# Editing a nanobody against an EfeO-type cupredoxin-like domain

The target is an EfeO-type cupredoxin-like domain-containing protein from Lactobacillales, possibly a single domain of it: MNENKQTVNVTVAGGYQPSVIKLKQGVPAEINFKRINDQGCLDVVHSNELGFSEELPVNVTKTVQVPTDQAGEFGFSCGMDMFKGKVEVI

The starting binder is a 117-residue nanobody: EVQLVESGGGLVQPGGSLRLSCAASGGDSSLGVVGWFRQAPGKEREFVAAIDTRDGITAYADSVKGRFTISADNSKNTAYLQMNSLKPEDTAVYYCAKYRGLGSFDWGQGTLVTVSS

Predicted starting complex, target first:
């Protein structure tokens, strides 16, 4: 059980807020996505680089685990790749 | 069933312009989130541009920013791609795509754009 976990809340509405997420290397991390309106292609968030793909029903919080063992920059995007976000592991 | 019909492709010299159209008809002919992908010979299909026709928000691939403009006329269920300052690298089949949700699309038949001197 990890008691020192990095948790970031991302609001999904016309894009991602925040769209850049900074995480500490070596500390377990998760992102809570909450989509608050029915805009665009934001009904799915996915990242091949981070290894997640989640459906985002409006007003339902969806949580993804984010690997932090490698430093770098890793992208995520919506269903049509119209809106983009980034995770920076430092 | 919805049908997407692209038009406006053709042969143009480098530096020239073309305007593509994508008209939706049939079943659910509203545009929703609509855009273009393109596929050059021997390459994977790539994102070019999209518009959410409900709020007017647009996005472009980096390779086309500043040269291409996407727009829509909801009264005609038609999206447009104005392609300016065309380069040989823009040569591809351009596919209109309507987003169906959950990563799925309705696709048009494709229209060939050739940029050659």
């Amino acid at each position: 059980m990890n008691e020192n976990k990095q948790t970031v809340n991302v609001t999904v509405a016309g894009g991602y807020q925040p769209s850049v997420i900074k995480l500490k290397q070596g500390v377990p991390a998760e992102i809570n996505f909450k989509r608050i309106n029915d805009q665009g292609c934001l009904d799915v968030v996915h990242s091949n680089e981070l290894g997640f793909s989640e459906e985002l029903p409006v007003n339902v919080t969806k949580t993804v685990q984010v690997p932090t063992d490698q430093a770098g920059e890793f992208g995520f995007s919506c269903g049509m790749d119209m809106f983009k976000g980034k995770v920076e592991v430092i | 069933e919805v049908q997407l019909v692209e038009s406006g492709g053709g042969l143009v010299q480098p530096g020239g312009s073309l305007r593509l159209s994508c008209a939706a008809s049939g079943g659910d002919s509203s545009l929703g989130v609509v855009g273009w992908f393109r596929q050059a010979p021997g390459k994977e299909r790539e994102f070019v541009a999209a518009i959410d026709t409900r709020d007017g928000i647009t996005a472009y691939a980096d390779s086309v920013k500043g040269r291409f403009t996407i727009s829509a006329d909801n009264s005609k269920n038609t999206a447009y791609l104005q392609m300016n300052s065309l380069k040989p690298e823009d040569t591809a089949v351009y596919y209109c795509a309507k987003y169906r949700g959950l990563g799925s699309f309705d696709w048009g038949q494709g229209t060939l754009v050739t940029v050659s001197s």

Residues are numbered sequentially along each chain, not by an antibody scheme. The site on the target includes two loop segments, one carrying Asp38, Gln39, Gly40, Cys41 and Asp43, the other Gly79, Met80, Asp81, Met82 and Phe83. Strand residues Val44, His46, Ser53 and Glu55 complete a surface that mixes acidic and hydrophobic groups.

The structures here are computed, so every effect on binding is a prediction rather than a measurement. Each round edits the template, the best design so far, and is compared with it. Edited positions always belong to the binder.

## Round 1: p.Asp55Tyr

Binder Asp55, in CDR2, only grazes target Gln39. Replacing it with tyrosine is predicted to improve binding, and this design becomes the template.

Tyr55 hydrogen-bonds to target Asp38 and rests against both Asp38 and Gln39. Its neighbours gain contacts too: binder Arg54 forms a salt bridge with Asp38, while binder Asp52 and Ile57 pack against target Gly40 and Gln39, respectively. The edit probably helps by exchanging a negative charge near an acidic residue for a ring that can pack and donate a hydrogen bond.

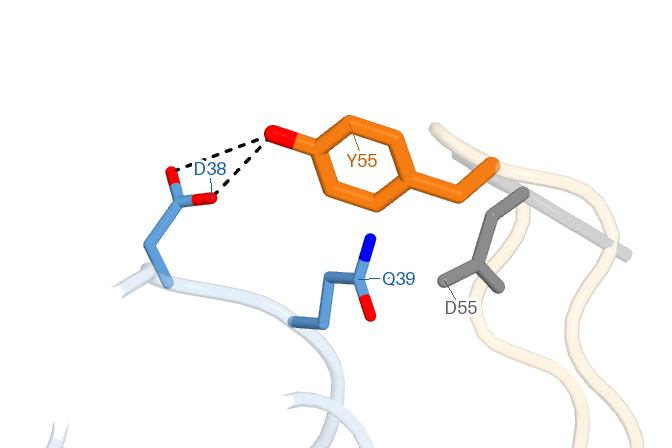
The p.Asp55Tyr edit with target Asp38 and Gln39, showing the old side chain in gray, the new one in orange and target residues in blue. Here and below, any dashes link polar atoms that lie close in one sampled model; the discussion ignores those that don't recur across predictions.

## Round 2: p.Gly101Ala

In CDR3, Gly101 makes marginal contact with target Asp43. With alanine here, predicted binding is essentially unchanged, and the template stays.

Ala101 is just as peripheral. Binder Leu102 shifts its packing from target Val44 to Asp43, apparently an even trade.

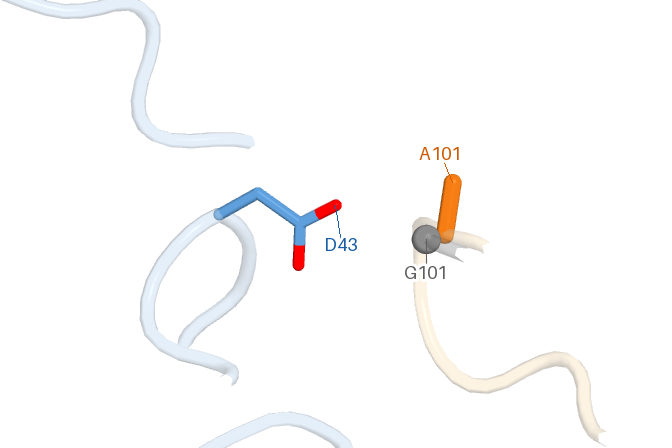
The p.Gly101Ala edit beside target Asp43.

## Round 3: p.Gly103Lys and p.Phe105His

Two CDR3 positions change together. Gly103 brushes target Val44 and Gly79, and Phe105 lies against target Met80. The modelled interface improves, and both edits enter the template.

Lys103 packs against target Val44, His46 and Gly79. His105 keeps the Met80 contact, although binder Ala50 loses its own. Lysine's long side chain plausibly covers surface that glycine cannot reach, but this round cannot divide the credit between the edits.

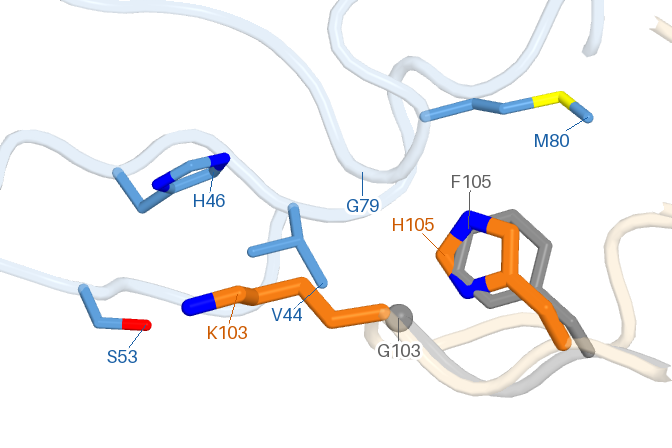
The p.Gly103Lys and p.Phe105His edits with target Val44, His46, Ser53, Gly79 and Met80.

## Round 4: p.Arg54Leu

Arg54 in CDR2 holds target Asp38 through a salt bridge and a hydrogen bond to its backbone. Leucine is predicted to impair binding, so arginine remains.

Leu54 finds no lasting contact with the target. An uncharged hydrocarbon side chain can supply neither interaction, which likely explains the loss.

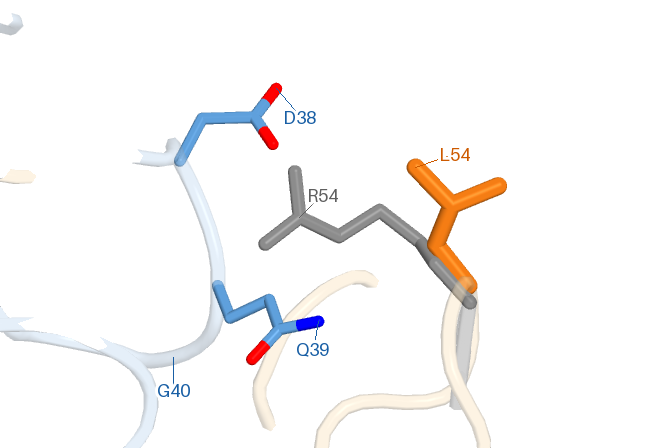
The p.Arg54Leu edit with target Asp38, Gln39 and Gly40.

## Round 5: p.Val33Ala

Val33, in CDR1, sits against target Gly40. Shortening it to alanine brings a large predicted loss, and the edit is dropped.

Ala33 leaves Gly40 and only skims target Met80. Binder Tyr55 and Ile57 also lose their packing on target Asp38 and Gln39, respectively. Because glycine has no side chain, valine can approach the backbone closely, and that fit may help seat CDR2.

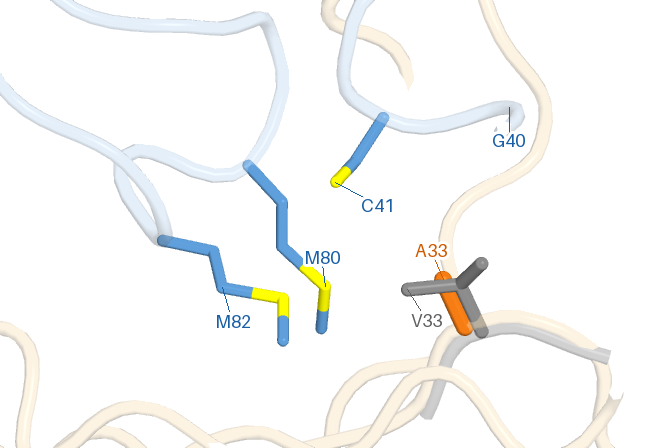
The p.Val33Ala edit with target Gly40, Cys41, Met80 and Met82.

## Round 6: p.Val33Thr and p.Ala97Ser

Val33, the partner of target Gly40, becomes threonine, while Ala97 in CDR3, which just reaches target Met80, becomes serine. The pair ranks worse and is not kept.

Thr33 makes only glancing contacts with target Gly40, Cys41, Met80 and Met82, and Ser97 stays at the fringe of Met80. Binder Arg54 loses its hydrogen bond to the target Asp38 backbone. Threonine resembles valine in shape, so its polarity may be the problem, though the serine could contribute.

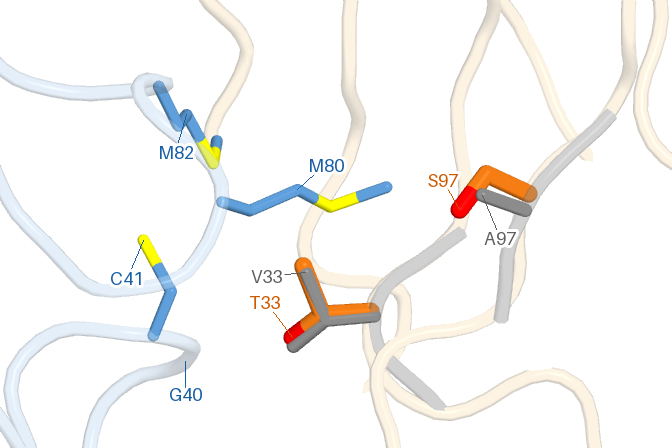
The p.Val33Thr and p.Ala97Ser edits with target Gly40, Cys41, Met80 and Met82.

## Round 7: p.Arg54Tyr

Tyrosine now replaces the arginine that grips both the side chain and backbone of target Asp38. Predicted binding is reduced, and the template keeps Arg54.

Tyr54 has no steady partner, and binder Asp52, Tyr55 and Ile57 each lose packing along the target's Asp38–Gly40 stretch. Together with leucine, this suggests that bulk cannot stand in for arginine's charge and hydrogen bonding.

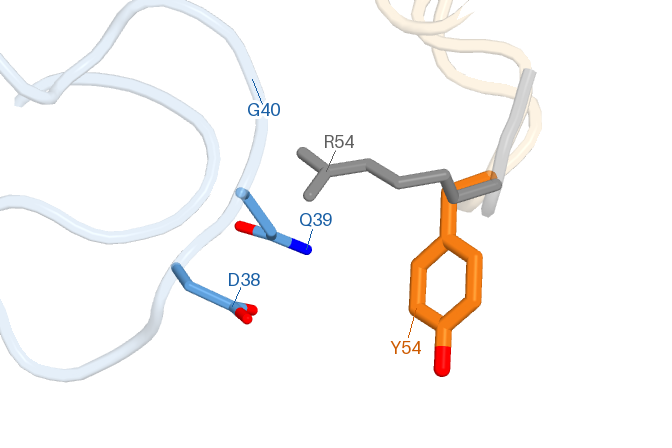
The p.Arg54Tyr edit with target Asp38, Gln39 and Gly40.

## Round 8: p.Tyr99Arg

Tyr99 in CDR3 spans both target loops, packing against Cys41, Asp43, Gly79 and Met80 and hydrogen-bonding to Asp43. With arginine, the modelled interface deteriorates sharply, so tyrosine stays.

Arg99 forms a salt bridge with Asp43 and still meets Gly79 and Met80, but loses Cys41. Binder Leu102 trades its backbone hydrogen bond to Asp43 for packing, and binder Lys103 leaves target Val44 and His46. The charge pair seems a poor substitute for a ring that fits between the loops and supports the rest of CDR3.

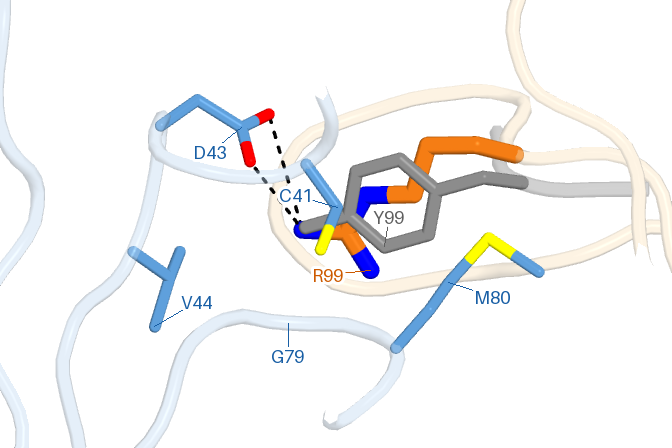
The p.Tyr99Arg edit with target Cys41, Asp43, Val44, Gly79 and Met80.

## Round 9: p.Ala50Gly and p.Asp52Val

In CDR2, Ala50 rests on target Met82, while Asp52 packs against target Gly40 and hydrogen-bonds to its backbone. The double edit gives a predicted loss and is set aside.

Gly50 hardly reaches Met82, and Val52 contacts target Met82 and Phe83 instead of Gly40. Binder Arg54 loses its hydrogen bond to the target Asp38 backbone, and binder Tyr55 and Ile57 lose packing on that loop. Asp52 may anchor CDR2 there, but its effect is not separated from that of Ala50.

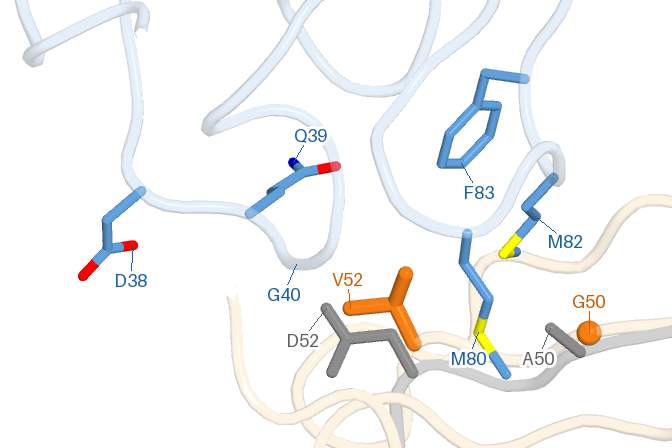
The p.Ala50Gly and p.Asp52Val edits with target Asp38, Gln39, Gly40, Met80, Met82 and Phe83.

## Round 10: p.Arg54Gly and p.His105Tyr

Arg54 pairs with target Asp38, and His105 leans on target Met80. Changing both is predicted to impair binding severely, and neither edit is retained.

Gly54 makes no stable contact. Tyr105 keeps Met80 and adds a hydrogen bond to the backbone of target Gly79. Rounds 4 and 7 make the missing arginine a likely cause, leaving the effect of Tyr105 alone unknown.

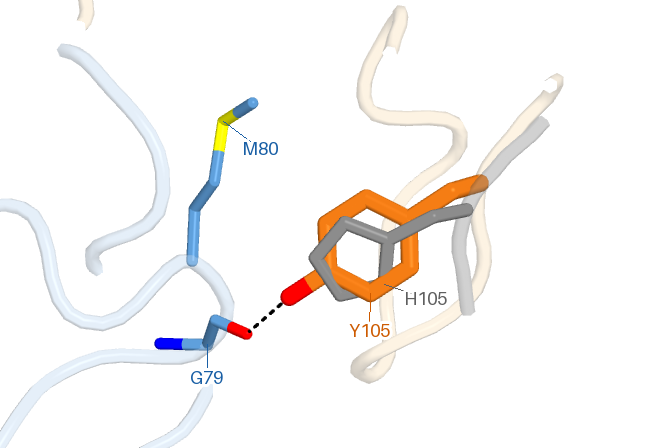
The p.His105Tyr edit with target Gly79 and Met80.

## Round 11: p.Gly35Glu

Gly35 in CDR1 lies just within reach of target Met80. The glutamate variant ranks far worse and is discarded.

The model cannot place it reliably, so there are no new contacts to interpret. A larger, charged side chain may fit poorly beside the hydrophobic methionine, but that is conjecture.

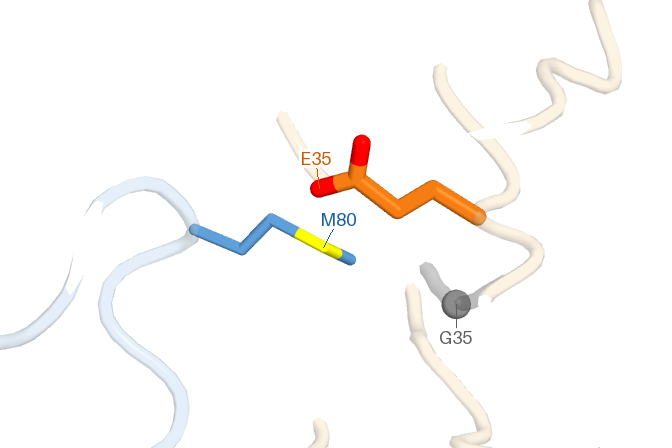
The p.Gly35Glu edit near target Met80.

## Round 12: p.Tyr55Phe

Tyr55 packs against target Asp38 and Gln39 and hydrogen-bonds to Asp38. Phenylalanine removes only its hydroxyl. The result is a predicted loss, so Tyr55 stays.

Phe55 retains Gln39 but loses both interactions with Asp38. This clean comparison suggests that the hydroxyl contributes to the predicted gain in round 1.

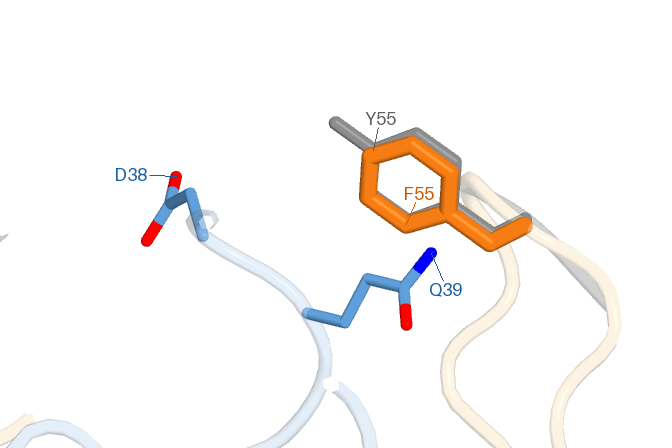
The p.Tyr55Phe edit with target Asp38 and Gln39.

## Round 13: p.Tyr99Lys and p.Lys103Gly

Tyr99 bridges the two target loops and hydrogen-bonds to Asp43, while Lys103 covers target Val44, His46 and Gly79. With both replaced, predicted binding is greatly reduced, and the template stands.

Lys99 forms a salt bridge with Asp43 and packs against target Cys41 and Met80, but not Gly79. Gly103 merely brushes Val44. Both positions give up packing, and either could account for much of the decline.

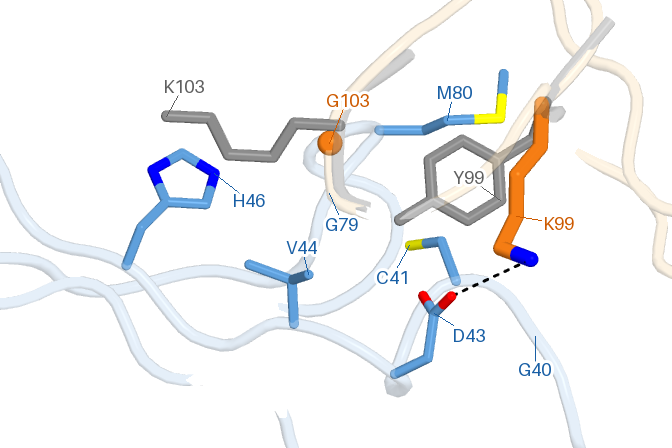
The p.Tyr99Lys and p.Lys103Gly edits with target Gly40, Cys41, Asp43, Val44, His46, Gly79 and Met80.

## Round 14: p.Leu102His

Leu102 in CDR3 hydrogen-bonds through its backbone to target Asp43 and lies against target Val44 and Glu55. Histidine ranks about the same, so the template keeps leucine.

His102 preserves the backbone bond and the Glu55 packing, and adds a hydrogen bond to Glu55. It loses Val44, and binder Lys103 loses target Gly79. The new polar contact appears to offset the lost packing.

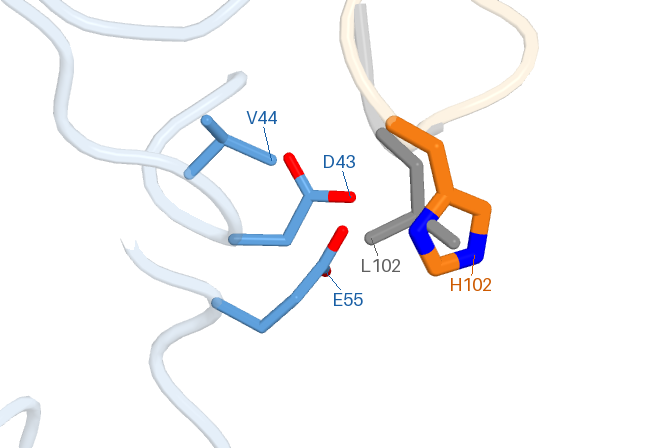
The p.Leu102His edit with target Asp43, Val44 and Glu55.

## Round 15: p.Thr58Pro and p.Leu102Lys

Thr58 in CDR2 grazes target Met82, and Leu102 contacts target Asp43, Val44 and Glu55. This combination is predicted to impair binding and is not adopted.

Pro58 remains marginal. Lys102 keeps the backbone bond to Asp43 and packs against Glu55 without forming a salt bridge, but loses Val44. Binder Arg54 also loses its salt bridge to target Asp38. Proline might distort CDR2, although the contacts do not settle which edit is responsible.

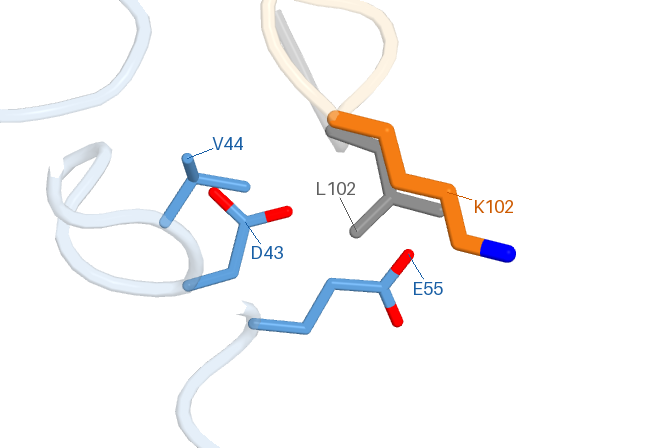
The p.Leu102Lys edit with target Asp43, Val44 and Glu55.

## Round 16: p.Tyr99Lys and p.Leu102Tyr

Tyr99 and Leu102 both hydrogen-bond to target Asp43, the first also packing across the two loops and the second against target Val44 and Glu55. Replacing them produces a large predicted loss, and the template is unchanged.

Lys99 again pairs with Asp43 and contacts target Cys41 and Met80. Tyr102 packs against Asp43, Val44 and Glu55 but lacks the backbone bond, and binder Lys103 loses its packing on target Val44, His46 and Gly79. Every variant lacking Tyr99 ranks far worse, which points to that position without excluding a cost from Tyr102.

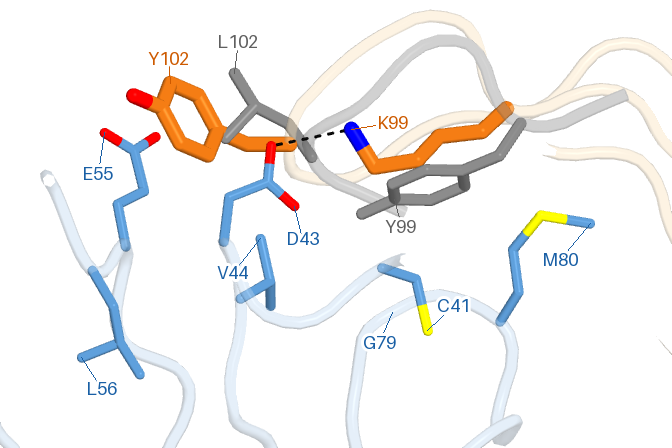
The p.Tyr99Lys and p.Leu102Tyr edits with target Cys41, Asp43, Val44, Glu55, Leu56, Gly79 and Met80.

## The resulting design

The best design is the template from round 3, carrying p.Asp55Tyr, p.Gly103Lys and p.Phe105His: EVQLVESGGGLVQPGGSLRLSCAASGGDSSLGVVGWFRQAPGKEREFVAAIDTRYGITAYADSVKGRFTISADNSKNTAYLQMNSLKPEDTAVYYCAKYRGLKSHDWGQGTLVTVSS

It ranks far better than the starting nanobody, and its predicted interface is moderately confident.

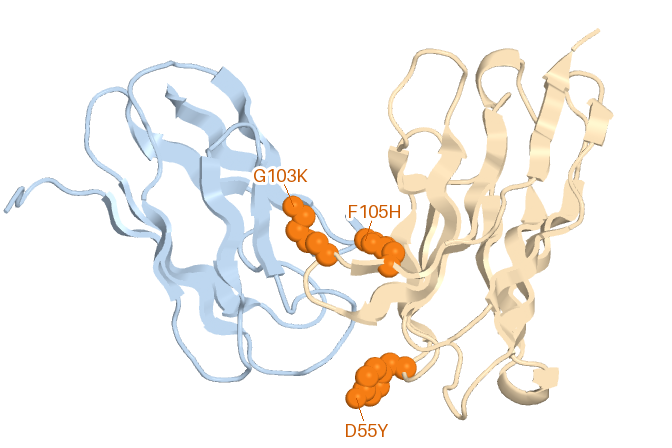
The whole final complex, with the target in pale blue, the binder in pale orange and side chains that differ from the start as orange spheres.

## What this target wants from a binder

Along the target's Asp38–Gly40 stretch, the predictions favor polar partners backed by close packing. Binder Arg54 supplies a positive charge for Asp38, Tyr55 a ring with a hydroxyl, and Val33 a compact hydrophobic fit against Gly40. Binder Asp52 bonds to the Gly40 backbone, though it is never tested alone.

Between the target's loops, they favor binder Tyr99, which combines aromatic packing with a hydrogen bond to target Asp43. Binder position 102 also bonds to Asp43, through its backbone, and accepts leucine or histidine. Lys103 and His105 are favored as a pair, with the long lysine reaching target Val44 and His46. The target's Met80–Phe83 patch is covered by binder Phe37, Phe47, Ala50, Ile57, Ala59 and His105, mostly nonpolar side chains.

The predictions argue against shrinking binder Val33, putting glutamate at Gly35, removing the charge of Arg54 or the hydroxyl of Tyr55, and trading the ring of Tyr99 for a salt bridge. On this acidic site, they favor positive charge where it preserves the surrounding packing.